# Changing a nanobody against RsbW

The target is the bacterial serine-protein kinase RsbW.

Target sequence: MPSTQATRSPQRERRVVLTIPARSDYLVLTRLALAAICRAAEFELADVADLKLAVTEAAEAFMDEAPAAQRPPAAATRTLAIDFRLDRDALHIELSCPGGTGGRGLPELARAIITATVDEFDAGDDRLTLVKRLPSARV

Starting nanobody, numbered sequentially along its chain: EVQLVESGGGVVQPGGSLRLSCVASRIILSRFYNAWYRQTPGNQRDWLATILRGGGTLYADSVKGRFTVSRDNAKNTVYLQMNSLRPEDTALYYCRDLLHDYWGQGTLVTVSS

Folding the sequences together gives this model.
């Protein structure tokens, strides 16, 4: 849900939103946030490894790839928002770059990795969504 | 320090087969995502195949059906079986650990027409 409603979130949901410059050297912040959330959700280590790889590949789709000499001034650098939402059933991750031109045309490897490591994946022009079900969800 | 070492490259005729090997020091390859790439002079490295931590495999369309990636956990080795080789498969072939971005030094495959 992109819009904030006047209604309150469910008591058990946890939500973290991280905004970073769309540059690869800031991806470590995304992985740290993911690790903290996964620890709180008690994901198994294999799931954490899968999520780290999937989120890294997804975030790379939005990164500024221009050489440093050709990049615009820092004030014009695009930003990447990563919205982590944990409910009883799953971790939902939405990456977005408002007004950006990234996200489309994921590299073949990135798409293959994401599809193989998360339960649901949807790619739009300026956003990507990932869903990973909790181990305890709906037995 | 982790090192990945590729071997098994060589010269083969078109239609031939080769098996490449990738051995790691200091890490257990079965706990990581391993991939094969190739590179021709003046070009970027092209992804070919990946073996997932759980053993599942992924392939680029250009090699699907001809190449097979596998892993022998007892030998801590990842393989790339290449069949029906064509002159355009001539390249330097690399093994990569995707999570930590470790690369080997490459093994040369030449398919002479």
């Amino acid at each position: 849900m992109p819009s904030t409603q006047a209604t309150r979130s469910p008591q058990r949901e946890r939500r973290v939103v991280l905004t970073i410059p769309a540059r690869s050297d800031y991806l470590v912040l995304t992985r740290l946030a993911l690790a903290a959330i996964c620890r709180a959700a008690e994901f198994e280590l294999a799931d954490v490894a899968d999520l780290k790889l999937a989120v890294t590949e997804a975030a790379e789709a939005f990164m500024d790839e221009a050489p440093a000499a050709q990049r615009p001034p820092a004030a014009a650098t695009r930003t990447l928002a990563i919205d982590f939402r944990l409910d009883r059933d799953a971790l939902h991750i939405e990456l977005s770059c408002p007004g950006g031109t990234g996200g489309r045309g994921l590299p073949e490897l990135a798409r293959a990795i994401i599809t193989a490591t998360v339960d649901e994946f949807d790619a739009g022009d300026d956003r990507l969504t990932l869903v990973k079900r909790l181990p305890s969800a709906r037995v | 320090e982790v090192q990945l070492v590729e071997s098994g490259g060589g010269v083969v005729q078109p239609g031939g087969s080769l098996r490449l090997s990738c051995v790691a020091s200091r890490i257990i390859l079965s706990r990581f995502y391993n991939a094969w790439y190739r590179q021709t002079p003046g070009n970027q490295r092209d992804w070919l195949a990946t073996i997932l931590r759980g053993g599942g495999t992924l392939y680029a369309d250009s090699v699907k059906g001809r190449f097979t990636v596998s892993r022998d956990n007892a030998k801590n080795t990842v393989y790339l079986q290449m069949n029906s080789l064509r002159p355009e498969d001539t390249a330097l072939y690399y093994c990569r650990d995707l999570l930590h971005d470790y690369w080997g030094q490459g093994t040369l495959v030449t398919v002479s027409s």

Every structure and binding effect we discuss here is computed, and none is measured.

## R96H and L99R

We begin in the binder's CDR3 loop with R96H and L99R, a pair that is expected to hurt a great deal. In the parent sequence, R96 has no lasting contact with the target, and L99 only grazes target L53. The variant cannot be placed reliably on the target. A charge beside that leucine may be unwelcome, but we cannot separate the two changes, and we keep neither.

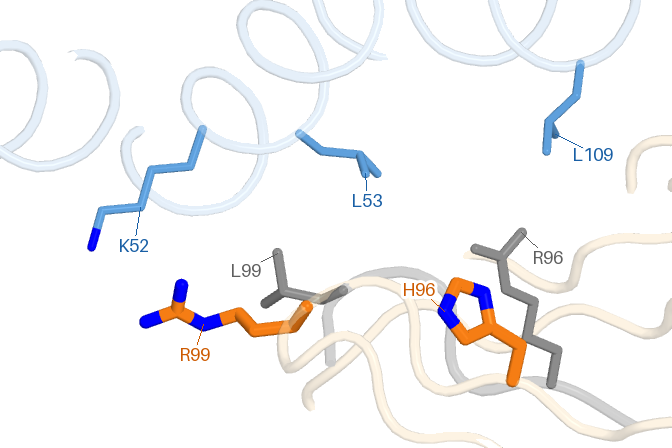
L99R and R96H are shown with target K52, L53 and L109, with old side chains in gray, new ones in orange and target residues in blue. Dashes in these pictures mark polar contacts in a single prediction; a bond that most other predictions lack is treated as absent in the text.

## Y33W and L52F

Y33W in CDR1, together with L52F in CDR2, is predicted to be tolerated, leaving binding about the same. Binder Y33 hydrogen bonds to target D50 and rests against D50, L53 and T117. The larger tryptophan gives up D50 but adds target I113 and A116, while binder position 52 just brushes A116 with either side chain.

Elsewhere, binder T50 meets target L109, and binder R53 loses its hydrogen bond to the backbone of target A46. This looks like an even trade of polar for nonpolar contact, and the parent sequence stays.

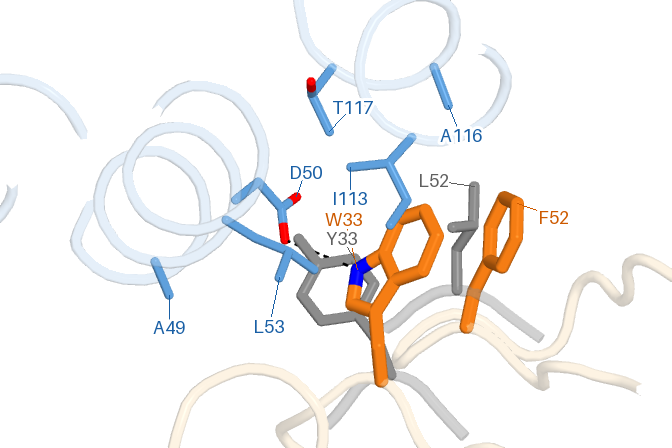
Y33W and L52F appear with target A49, D50, L53, I113, A116 and T117.

## Y59Q and L98I

With Y59Q in CDR2 and L98I in CDR3, the modelled interaction gets weaker. Binder Y59 makes no consistent contact, and L98 touches target L53 only lightly. Isoleucine branches closer to the backbone than leucine, which might disturb the loop, but the variant has no dependable placement to check this against.

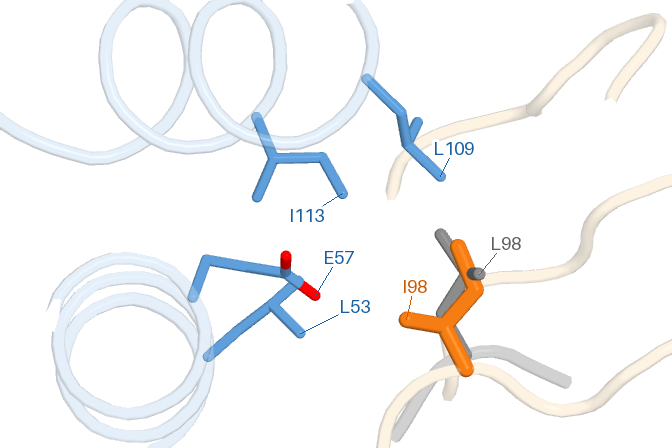
L98I is drawn with target L53, E57, L109 and I113.

## R53K and L98T

A variant carrying R53K in CDR2 and L98T in CDR3 is predicted to bind more weakly. Binder R53 forms a salt bridge with target D50, lies against target A46 and hydrogen bonds to its backbone. Lysine keeps the charge but lacks arginine's flat array of donors, while threonine makes position 98 smaller and more polar. Either could matter, and the new contacts are uncertain.

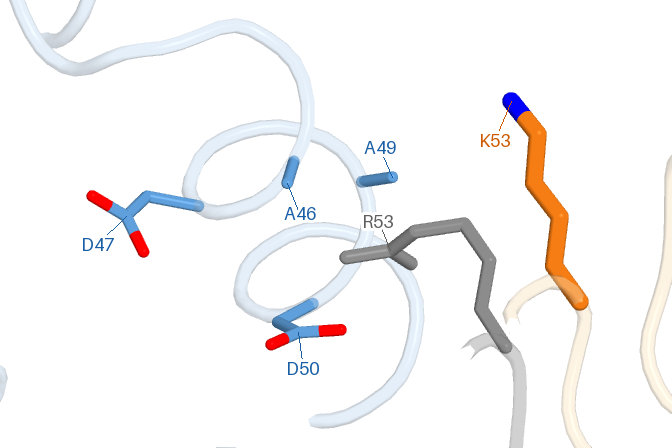
R53K is shown with target A46, D47, A49 and D50.

## R96K and L98F

Back in CDR3, R96K with L98F is predicted to be damaging. Neither original residue has much contact with the target, and no convincing complex emerges for the variant. The contacts therefore leave this result unexplained, though a rigid ring may fit poorly at binder position 98.

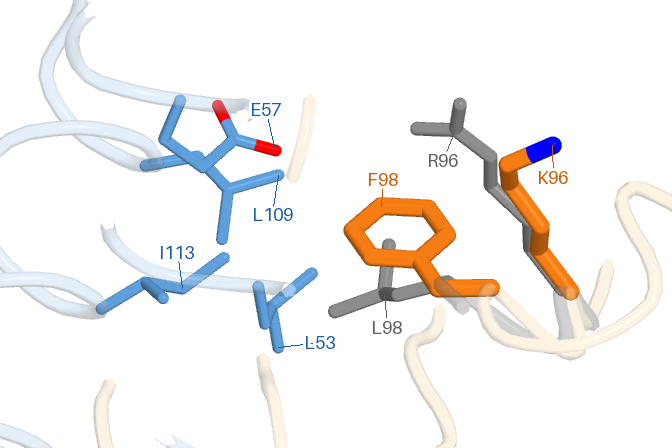
L98F and R96K are overlaid on the parent sequence's pose, with target L53, E57, L109 and I113.

## R53L and L58F

Two CDR2 changes, R53L and L58F, are together expected to hurt. Leucine cannot reproduce the arginine's salt bridge to target D50, and phenylalanine adds bulk where binder L58 sits against target A112. Both are plausible costs, but we cannot tell where the variant settles.

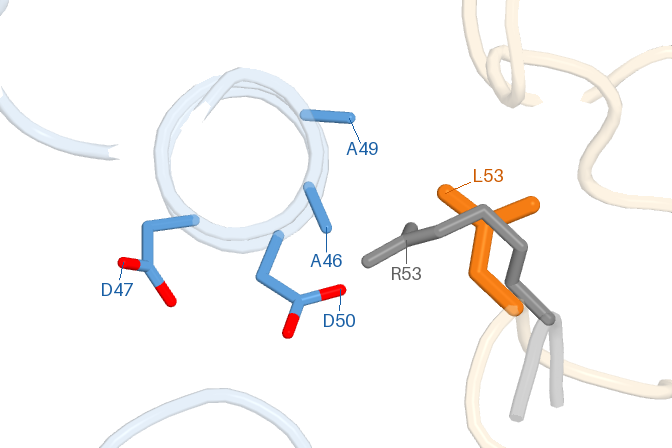
R53L appears with target A46, D47, A49 and D50.

## L99M

On its own, L99M makes the modelled interaction weaker. The CDR3 leucine that skims target L53 becomes a longer, more flexible side chain that is still hydrophobic. Even so, the binder's position becomes uncertain, and that faint original contact does not tell us why. We retain the parent sequence.

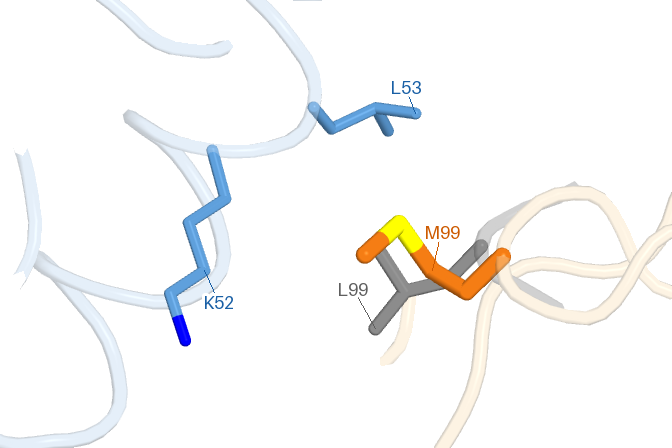
L99M is drawn with target K52 and L53.

## R53N and L58N

Now consider R53N with L58N: this variant is predicted to bind more weakly. Asparagine is short, polar and neutral, so it removes both the positive charge facing target D50 and the hydrophobic surface facing target A112. Those losses may account for the result, although no reliable new contacts are available.

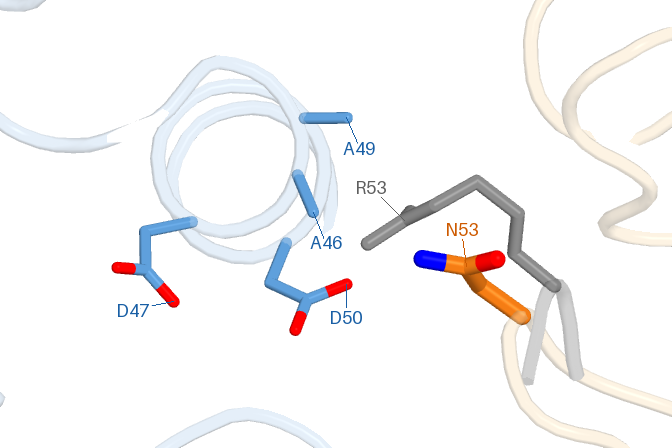
R53N is superimposed on the parent sequence's pose, with target A46, D47, A49 and D50.

## R53K and R96E

Pairing R53K with R96E is predicted to be severely damaging, and the variant finds no clear placement. It alters the binder's partner for target D50 and reverses a charge in CDR3. Since R96 has no steady partner on the target, any role it plays may be indirect, through loop shape or overall charge.

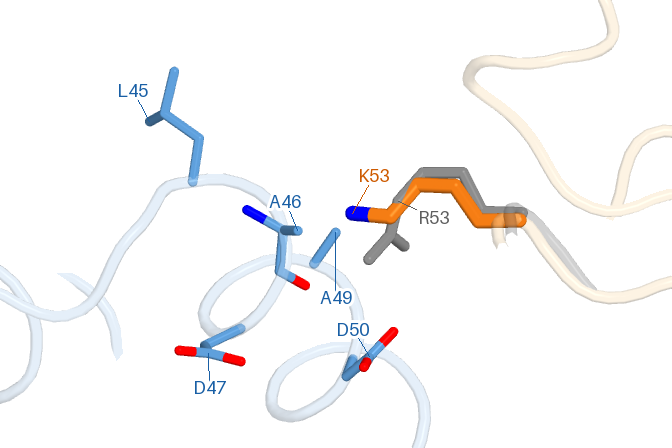
R53K is laid onto the parent sequence's pose, with target L45, A46, D47, A49 and D50.

## R53K

Taken alone, R53K is expected to hurt. Here we can assign the loss to one change, even though the resulting complex is poorly defined. Positive charge is apparently not enough, and lysine may be unable to engage target A46 and D50 together as arginine does.

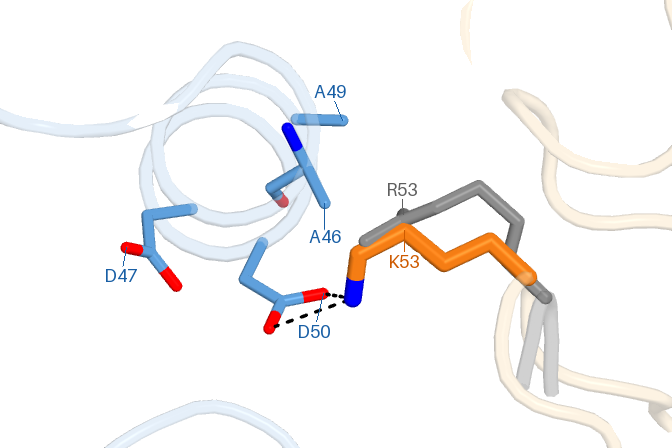
The single change R53K is shown with target A46, D47, A49 and D50.

## L98Y

With L98Y, the modelled interaction gets weaker. A light touch on target L53 gives way to an uncertain arrangement. Variants with isoleucine, threonine, phenylalanine and tyrosine at this CDR3 position all fall behind, which suggests that leucine's shape suits it, though only tyrosine is tested alone.

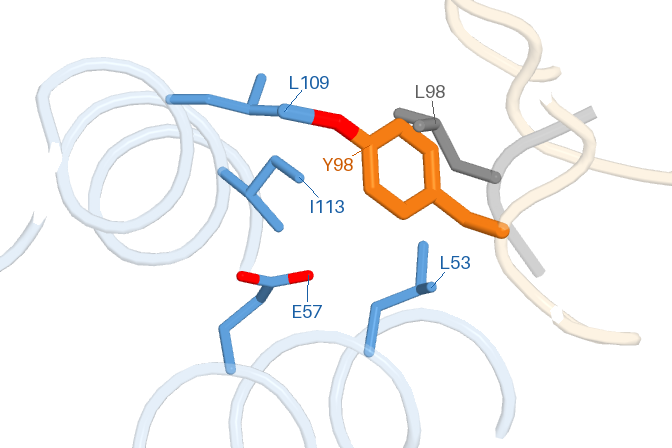
L98Y appears with target L53, E57, L109 and I113.

## L52Y and R53H

The neighbouring CDR2 changes L52Y and R53H are predicted to be damaging. Tyrosine enlarges a residue that scarcely reaches target A116, and histidine, shorter than arginine and mostly neutral, is unlikely to preserve the salt bridge to target D50. Without a trustworthy complex, that remains an inference. Our parent sequence is still the starting nanobody.

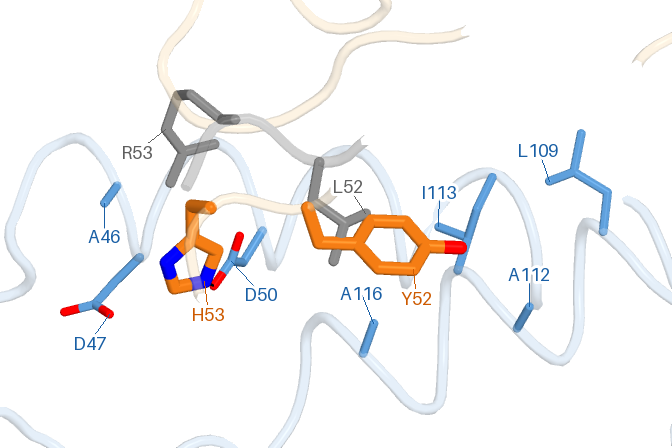
R53H and L52Y are drawn with target A46, D47, D50, L109, A112, I113 and A116.

## R53A and L99M

Combining R53A with L99M is predicted to be advantageous. Binder A53 loses the arginine's salt bridge and hydrogen bond, and only grazes target D50. Meanwhile M99 settles against target K52 and L53, and binder Y33 gains a hydrogen bond to the backbone of target A49.

Recall that L99M alone is expected to hurt, and note that we never see R53A alone. Perhaps a very small residue at binder position 53 allows a seating in which methionine becomes useful. The credit belongs to the pair, and both enter the parent sequence.

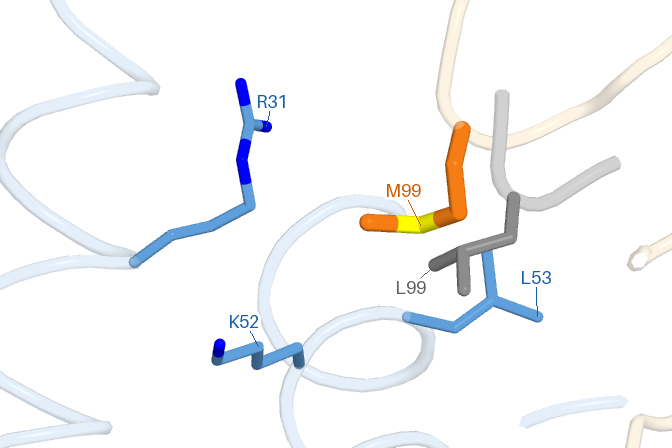
L99M is shown with target R31, K52 and L53.

## L58W

On this background, the L58W variant is predicted to bind much more weakly. In the parent sequence, CDR2's L58 now nestles against A112, I113 and A116 on a target helix. Tryptophan leaves the binder without a well-defined position, plausibly because its broad ring is too large for that spot. Leucine stays.

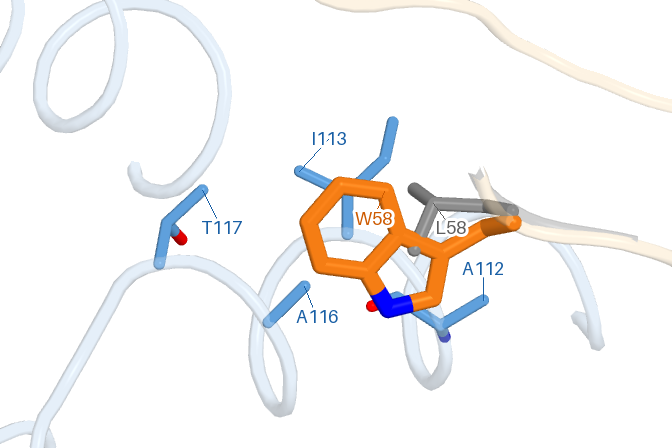
L58W is overlaid on the parent sequence's pose, with target A112, I113, A116 and T117.

## G54S

The CDR2 change G54S is expected to help greatly. Glycine makes no lasting contact, whereas serine hydrogen bonds to target D50 through both its backbone and its side chain. The backbone of binder A53 gains a hydrogen bond to D50 as well.

A hydroxyl and neighbouring backbone amides make a natural cradle for a carboxylate, which probably explains the gain. We carry S54 forward in the parent sequence.

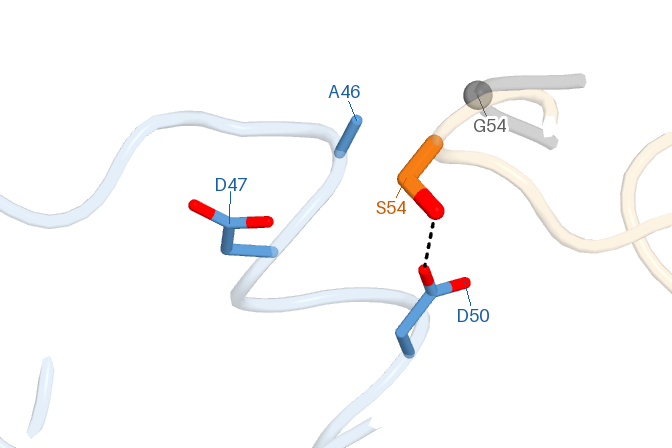
G54S appears with target A46, D47 and D50.

## Y33F and H100N

With Y33F in CDR1 and H100N in CDR3, the modelled interaction gets stronger. Binder Y33 lies against target A49 and L53 and hydrogen bonds to the A49 backbone. Phenylalanine gives up that bond but stays against both residues and also meets target D50. Binder position 100 has no stable contact before or after.

The tyrosine hydroxyl may be dispensable now that CDR2 holds D50, but neither change is isolated. We keep both.

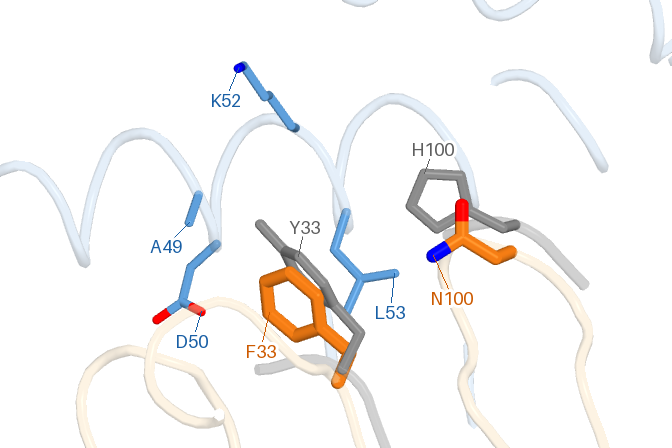
Y33F and H100N are drawn with target A49, D50, K52 and L53.

## Y33F, R53A, G54S, L99M and H100N together

The best design overall carries these five changes. It has a confidently modelled interface and is predicted to bind far more tightly than the starting nanobody.

Final sequence: EVQLVESGGGVVQPGGSLRLSCVASRIILSRFFNAWYRQTPGNQRDWLATILASGGTLYADSVKGRFTVSRDNAKNTVYLQMNSLRPEDTALYYCRDLMNDYWGQGTLVTVSS

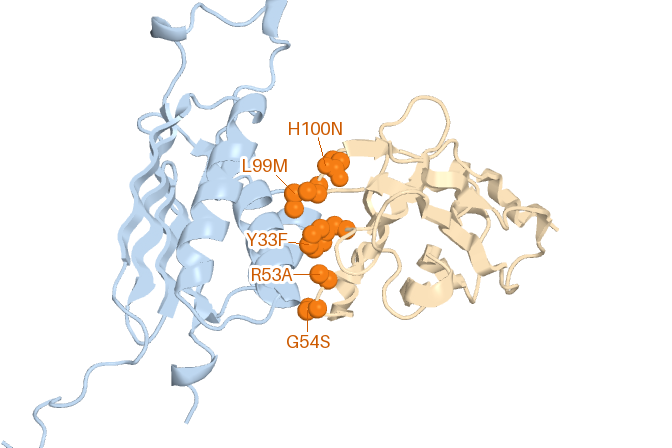
The whole final complex shows the target in pale blue and the binder in pale orange, with side chains that differ from the start as orange spheres.

So what does RsbW want from a binder? The predictions most clearly favor a compact set of hydrogen bond donors around target D50, supplied by binder S54 and the backbone of A53. That small alanine also rests against target A46, while binder L52 flanks D50.

They also favor hydrophobic side chains along the target's helices. Binder F33 covers target A49, D50 and L53, and the flexible M99, favored in combination with A53, reaches target R31, K52 and L53. Binder L98 spans target L53 and L109, L58 fits target A112 and I113, and framework W47 meets target E108 and L109. Binder D61 makes a backbone hydrogen bond to target E108 but also brings like charges together, a possible cost that no variant tests.

The predictions argue against tryptophan at binder position 58, tyrosine at 98 and lysine at 53. Replacing R96 also looks risky, although that evidence comes only from paired changes. They favor keeping the leucines at 58 and 98, an aromatic ring at 33, and small residues that let CDR2 close around the target's aspartate.